Single mutations in a nanobody designed against the CRM domain of CRS2-associated factor 1

The nanobody covered two helical segments and the adjoining loops of its target, a CRM domain of chloroplastic CRS2-associated factor 1 from Arabidopsis thaliana. This surface mixed hydrophobic side chains with polar and charged ones. The structures and binding effects described here, however plausible, were computed and not measured.

Target sequence: EGLTRQEATNMRRKGRELMPICKLGKNGVYCDLVKNVKEAFEVCELVRIDCQGMKGSDFRKIGAKLKDLVPCVLVSFENEQILIWRGREWKSSLTTP

Starting nanobody sequence: QLQLQESGPGLVKPSETLSLTCTVSGGPISRRFALWSWIRQPPGKGLEWIGHIDRRGNTNYNPSLENRVTISVDTSKNQFSLKLSSVTAADTAVYYCARRPLFTKRRDSYDYRGQGTLVTVSS

Residues were numbered sequentially along each chain, not by an antibody scheme, and belong to the binder unless assigned to the target. In the starting model, Arg31, Arg32 and Phe33 of CDR1 lay along the target helix carrying Asn36 to Val43, while Phe103 and Lys105 of CDR3 lay along target Arg16 to Ile21. Each variant was compared with the parent sequence, meaning the best design up to that point.

Mutation of serine 109 to alanine in CDR3 was predicted to reinforce the interaction. Neither residue kept a steady contact with the target, so the contacts did not explain the gain. Ala109 was carried forward.

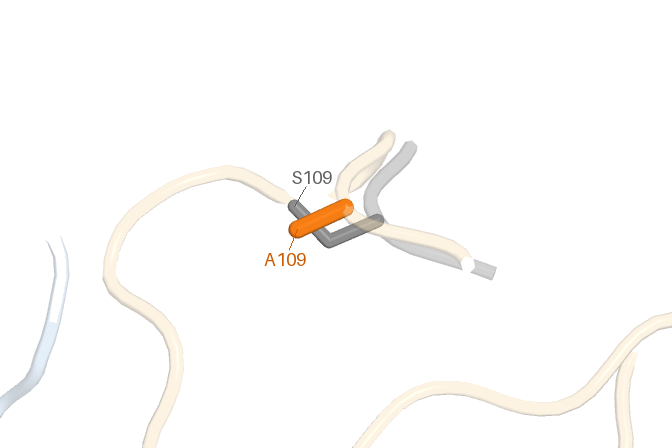
Serine 109 to alanine, with the old side chain in gray and the new in orange; target residues, blue in close-ups, were too distant to be drawn. Here and below, any dashes link polar atoms that lie close in one sampled model; some don't hold up in repeat predictions, and the text doesn't count them.

Binding was next modelled for lysine 105 to isoleucine, and the result was a large loss relative to the parent sequence. Lys105 had hydrogen-bonded to the backbone of target Arg16, paired its own backbone with that of target Glu17, and rested against target Glu17, Leu18 and Met19. The variant could not be placed reliably, perhaps because a shorter, branched side chain lacked the reach and polar tip of lysine. Lys105 was kept.

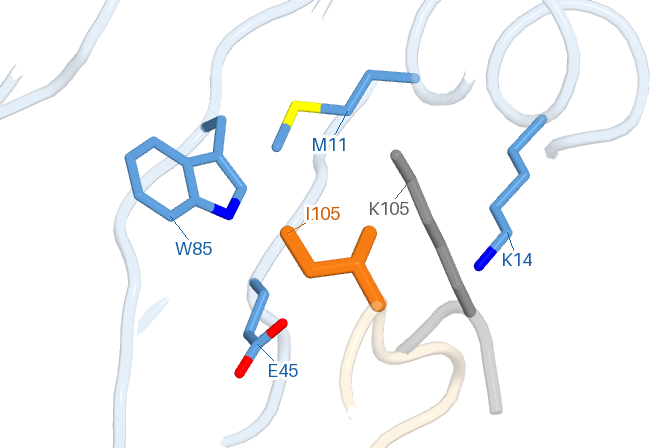
Lysine 105 to isoleucine, with the parent binder superimposed on the new pose, near target Met11, Lys14, Glu45 and Trp85.

The phenylalanine 33 to histidine variant was predicted to engage the target far less strongly than the parent sequence did. Phe33 had lain against Glu39 and Ala40 of the target helix, where the small alanine plausibly left room for a nonpolar ring. Histidine, though aromatic, is smaller and more polar. It gave no dependable binding geometry and was not retained.

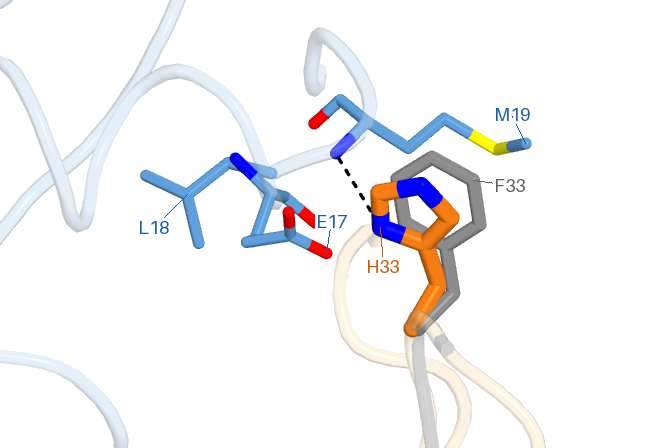
Phenylalanine 33 to histidine, with the parent binder superimposed on the new pose, near target Glu17, Leu18 and Met19.

Versus the parent sequence, the threonine 104 to alanine variant was computed to bind better. Both residues only grazed target Glu17, Leu18 and Met19 from their place in CDR3, leaving it unclear why removal of a hydroxyl and a methyl group helped. Ala104 joined Ala109 in the parent sequence.

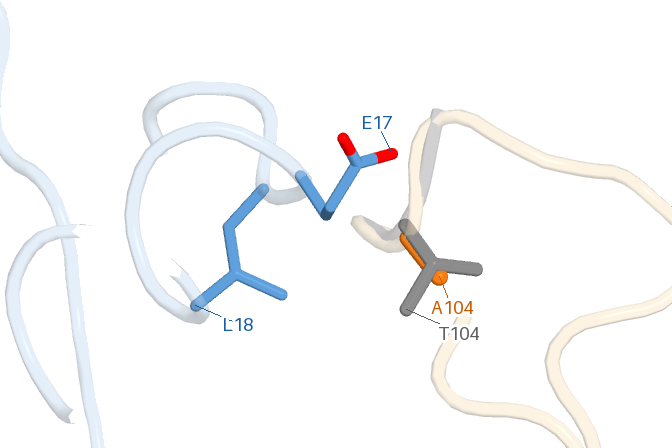
Threonine 104 to alanine, beside target Glu17 and Leu18.

Changing alanine 34 to leucine in CDR1 made the nanobody a tighter binder in the prediction. Alanine had scarcely reached target Val43, whereas leucine packed against it, suggesting that the longer side chain buried more of this hydrophobic spot. Leu34 was adopted, although packing was lost between Pro28 and target Leu94, Arg32 and target Glu39, and Arg99 and target Val43.

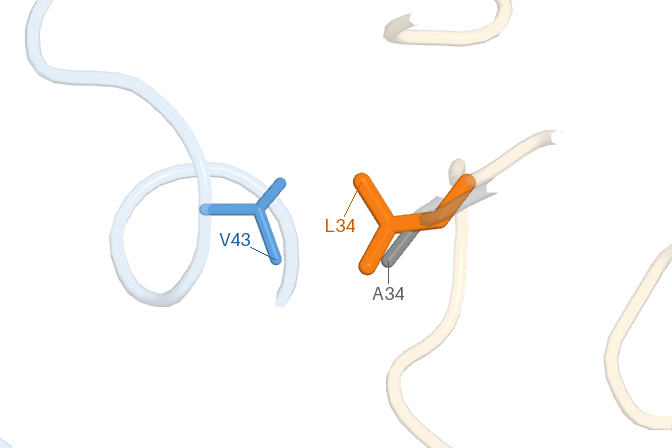
Alanine 34 to leucine, beside target Val43.

Arginine 106 to serine in CDR3 appeared about neutral for predicted binding. Arginine had only brushed target Glu17, and serine made no lasting contact. Elsewhere, gains such as an Arg31 hydrogen bond to the backbone of target Thr95 came with losses such as Phe103 packing against target Leu18 and Cys44. The parent sequence was unchanged.

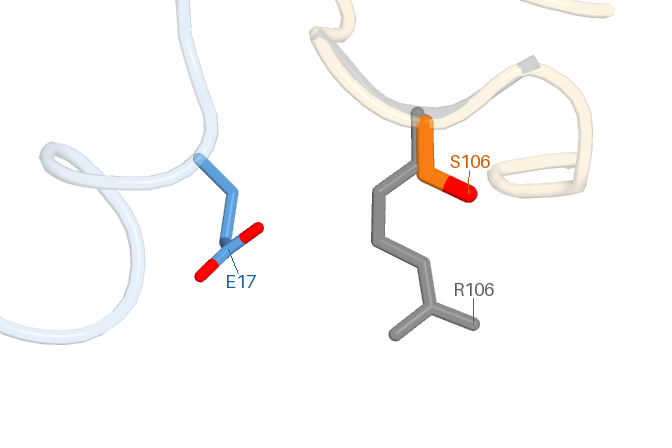
Arginine 106 to serine, beside target Glu17.

With lysine 105 changed to valine, the modelled interaction was undermined. Valine preserved the backbone hydrogen bond with target Glu17 and the packing against target Glu17 and Leu18, but lost the contacts with target Arg16 and Met19. A new salt bridge from Arg106 to target Glu17 evidently did not compensate. The length and amino group of lysine probably mattered, and it was kept.

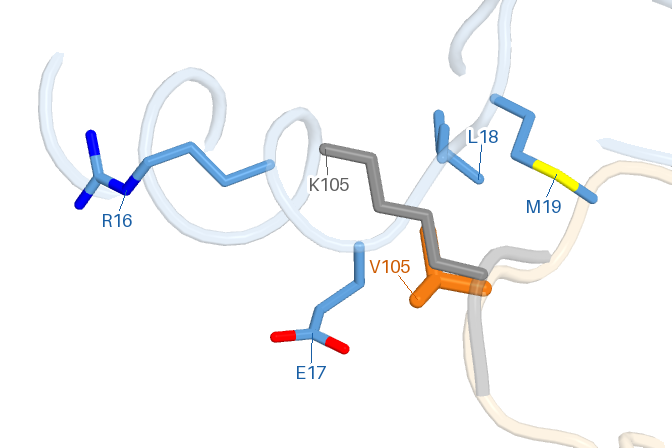
Lysine 105 to valine, with target Arg16, Glu17, Leu18 and Met19.

For arginine 32 to isoleucine, the computed result was a large loss of binding relative to the parent sequence. Arginine had formed a hydrogen bond to target Asn36 and a salt bridge with target Glu39, whereas isoleucine, having no polar group, merely leaned on that glutamate. Arg31 also switched its salt bridge from target Glu42 to target Glu39. This polar part of the helix seemed to need a polar partner, and Arg32 remained.

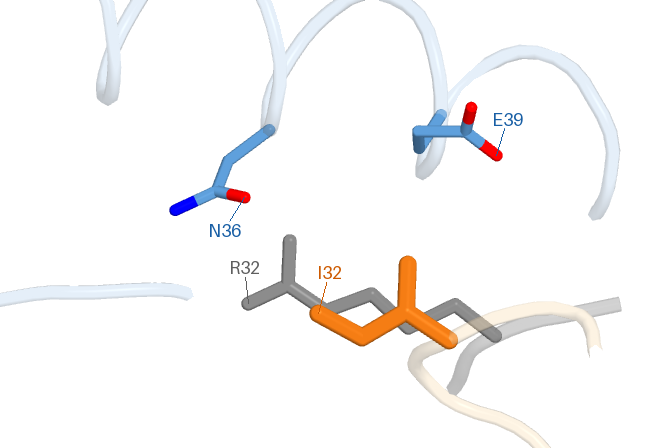
Arginine 32 to isoleucine, with target Asn36 and Glu39.

The lysine 105 to phenylalanine variant engaged the target far more weakly in the prediction than the parent sequence did. No trustworthy pose emerged to replace the lysine contacts along target Arg16 to Met19. As with isoleucine and valine, hydrophobic bulk appeared a poor substitute for a flexible chain ending in a hydrogen-bond donor. The mutation was dropped.

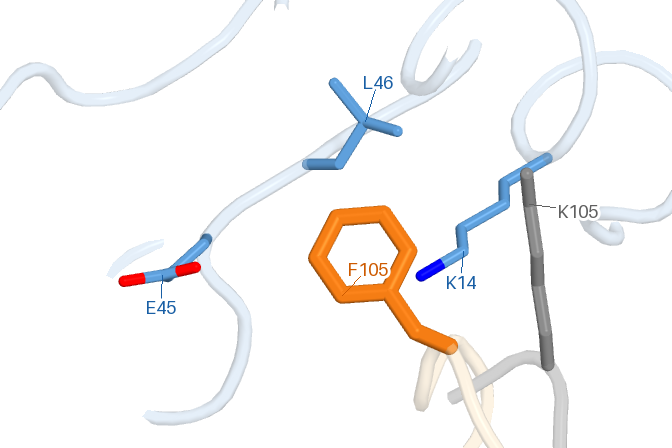
Lysine 105 to phenylalanine, with the parent binder superimposed on the new pose, near target Lys14, Glu45 and Leu46.

Compared with the parent sequence, the phenylalanine 33 to glutamate variant was predicted to bind much worse. The ring had contacted target Ile21, Glu39 and Ala40, and without it the placement of the binder was uncertain. A carboxylate would presumably be costly to bury here and would be repelled by target Glu39. Phe33 was kept.

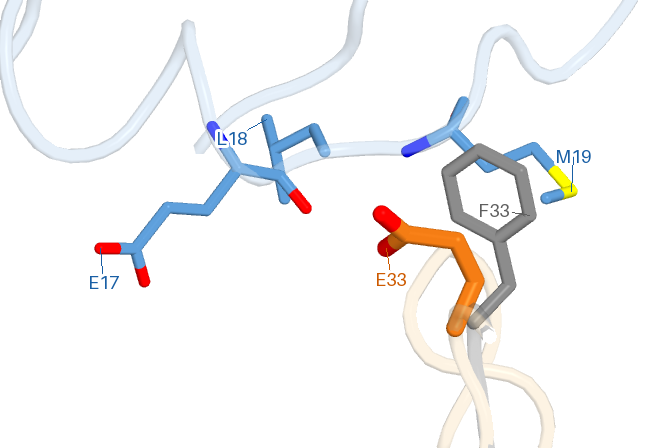
Phenylalanine 33 to glutamate, with the parent binder superimposed on the new pose, near target Glu17, Leu18 and Met19.

Arginine 32 to lysine yielded a looser binder in the model. Lysine kept the hydrogen bond to target Asn36 but not the salt bridge with target Glu39, and Arg31 lost its bridge to target Glu42. Positive charge alone thus seemed insufficient, possibly because the broad guanidinium group of arginine could serve both partners at once. Arg32 was retained.

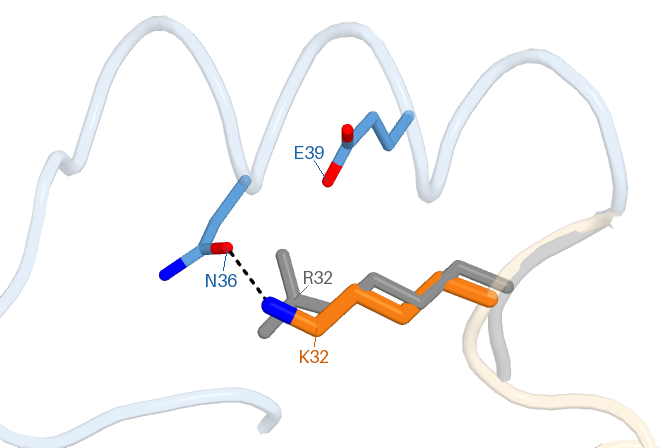
Arginine 32 to lysine, with target Asn36 and Glu39.

Alanine 104 to glycine hurt predicted binding severely. Glycine stayed marginally in touch with target Glu17 and Met19 but no longer with target Leu18, which Phe103 also ceased to contact, and the salt bridge from Arg31 to target Glu42 disappeared. Added flexibility may have unsettled the backbone between Phe103 and Lys105, both of which hydrogen-bonded to the target main chain. Ala104 stayed.

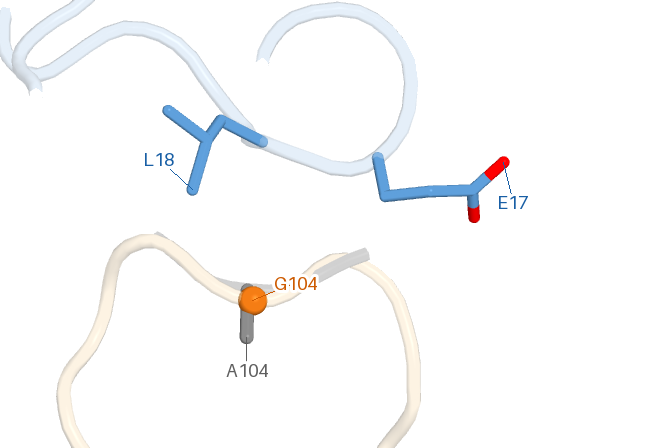
Alanine 104 to glycine, beside target Glu17 and Leu18.

Mutation of alanine 104 to isoleucine left the computed interaction essentially undisturbed. Despite its size, isoleucine only skimmed target Glu17, Leu18 and Met19, as alanine had. The position apparently had room for a larger side chain without rewarding it, and the mutation was not adopted.

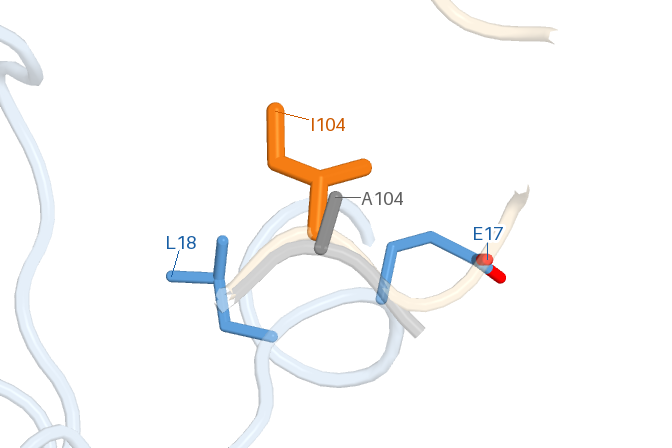
Alanine 104 to isoleucine, beside target Glu17 and Leu18.

When binding was modelled for arginine 31 to histidine, the result was a slight loss. Arginine had formed a salt bridge with target Glu42 and lain against target Val43 and Leu94. Histidine kept only the valine contact but added a hydrogen bond to the backbone of target Glu39, which may have limited the cost. Arg31 was kept.

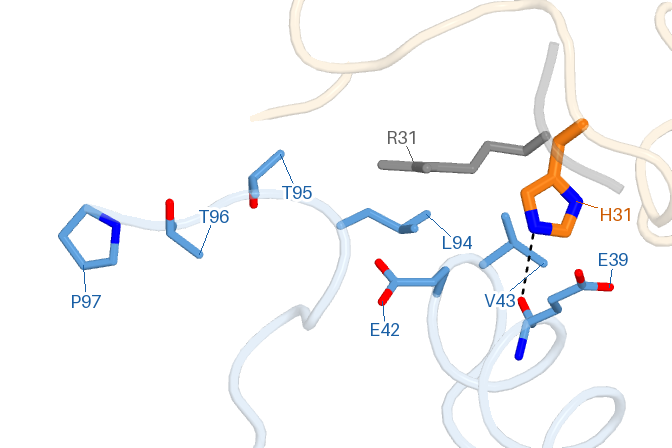
Arginine 31 to histidine, with target Glu39, Glu42, Val43 and Leu94 to Pro97.

The proline 101 to isoleucine variant was predicted to engage the target more strongly than the parent sequence did. In the parent, this CDR3 proline had no steady target contact. Isoleucine packed against target Val43 and Cys44, and Phe103 gained contact with target Ala40, consistent with fuller coverage of the hydrophobic patch at the end of the helix. Ile101 was carried forward.

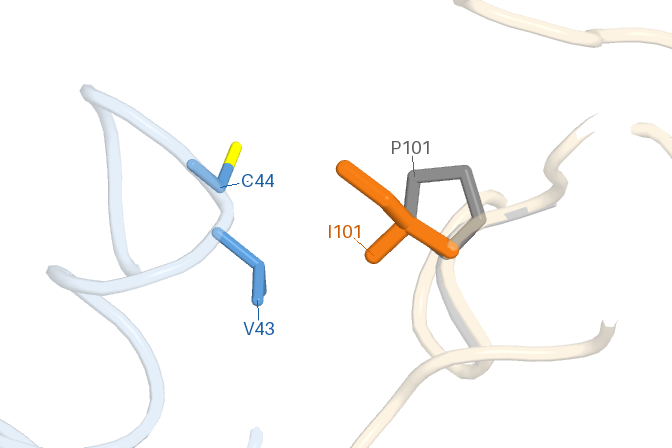
Proline 101 to isoleucine, with target Val43 and Cys44.

Versus the parent sequence, the phenylalanine 103 to leucine variant was computed to bind far worse. The ring had nestled among target Leu18, Met19, Ile21, Ala40 and Cys44, spanning loop and helix. Leucine preserved the backbone hydrogen bond with target Met19 but packed only against target Ile21, suggesting that the site needed the breadth of a ring as well as hydrophobicity. Phe103 remained.

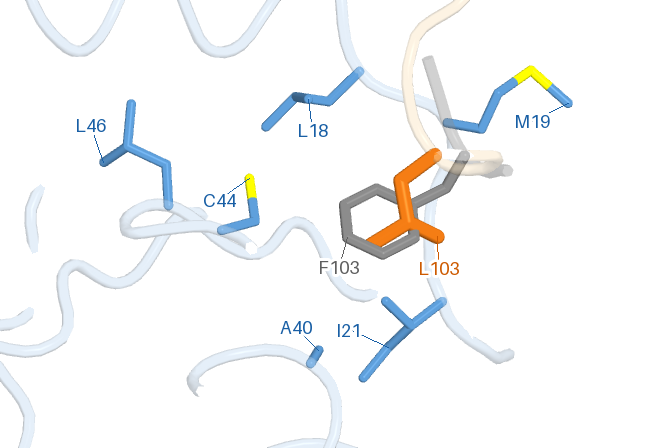
Phenylalanine 103 to leucine, among target Leu18, Met19, Ile21, Ala40, Cys44 and Leu46.

Leucine 102 to methionine in CDR3 made the predicted binding neither appreciably tighter nor looser. Both side chains made only glancing contact with target Met19, so little presumably depended on the difference in their shapes. The parent sequence was unchanged.

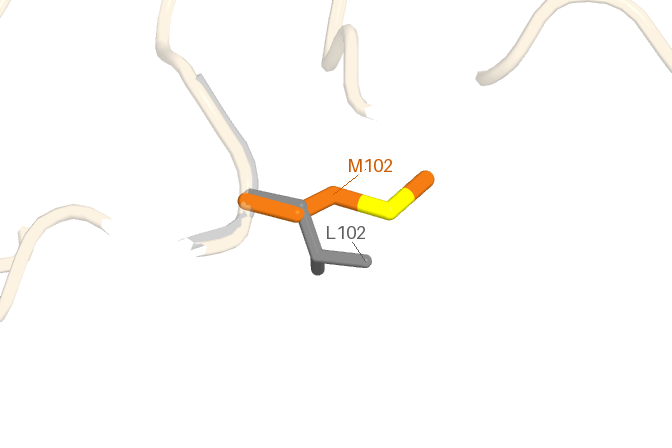
Leucine 102 to methionine, with no target residue near enough to be drawn.

Reverting alanine 104 to threonine seemed neutral for modelled binding. Contact with target Glu17, Leu18 and Met19 remained marginal. Alanine had been preferred before Leu34 and Ile101 were introduced, so its advantage may have depended on the surrounding sequence, though the contacts did not show how. Ala104 was retained.

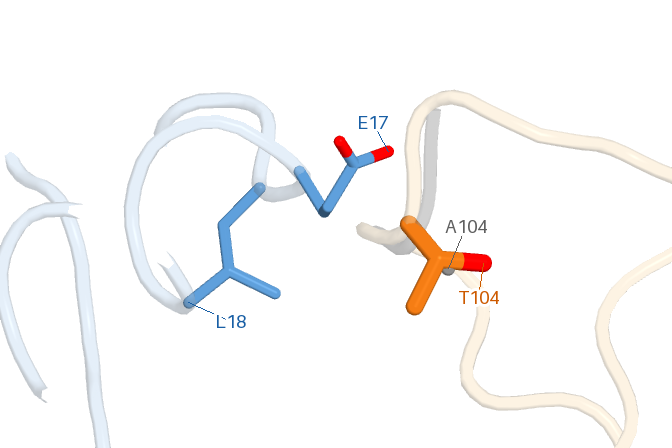
Alanine 104 to threonine, beside target Glu17 and Leu18.

Mutation of phenylalanine 33 to aspartate greatly undermined the predicted interaction. The ring that had covered target Glu39 and Ala40 was removed, and no reliable pose was obtained. Together with histidine and glutamate, this result suggested that smaller, more polar side chains suited the site poorly. Phe33 was kept.

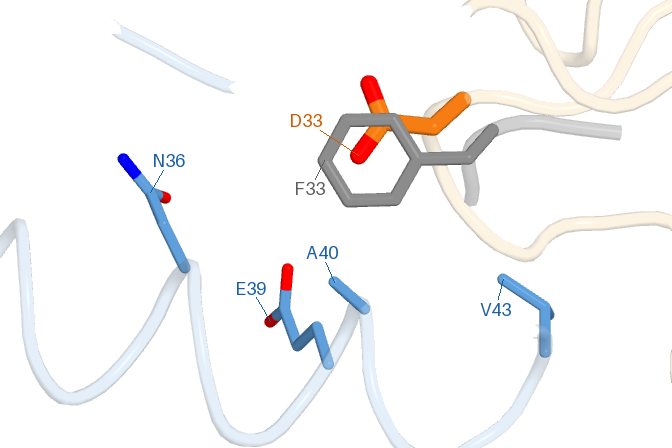
Phenylalanine 33 to aspartate, with target Asn36, Glu39, Ala40 and Val43.

The best design combined serine 109 to alanine, threonine 104 to alanine, alanine 34 to leucine and proline 101 to isoleucine. It was predicted to bind far better than the starting nanobody, and its interface was modelled with confidence.

Final nanobody sequence: QLQLQESGPGLVKPSETLSLTCTVSGGPISRRFLLWSWIRQPPGKGLEWIGHIDRRGNTNYNPSLENRVTISVDTSKNQFSLKLSSVTAADTAVYYCARRILFAKRRDAYDYRGQGTLVTVSS

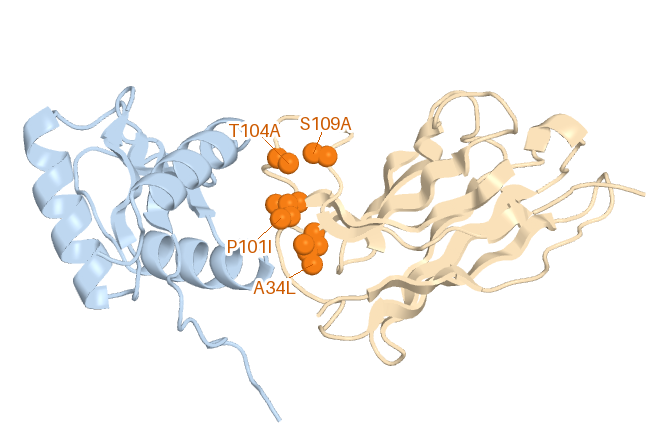
The whole final complex, with the target in pale blue, the binder in pale orange and side chains that differ from the start as orange spheres.

Overall, the predictions favored a hydrophobic center flanked by long, basic side chains. The center comprised Phe103 between the target loop and helix, Phe33 over target Glu39 and Ala40, and the aliphatic Leu34 and Ile101 against target Val43. On the flanks, they favored Arg32 for target Asn36 and Glu39, despite the like charge of target Lys35 nearby, Lys105 for the backbone of target Arg16 and, more mildly, Arg31 for target Glu42. Backbone hydrogen bonds from Phe103 and Lys105 to target Met19 and Glu17 were not sufficient without suitable side chains. Positions 102 and 106 tolerated the substitutions tried, and Ala109 was preferred for no evident reason. The predictions argued against polar or acidic residues at 33, leucine at 103, hydrophobic residues at 105, isoleucine or even lysine at 32, and glycine at 104.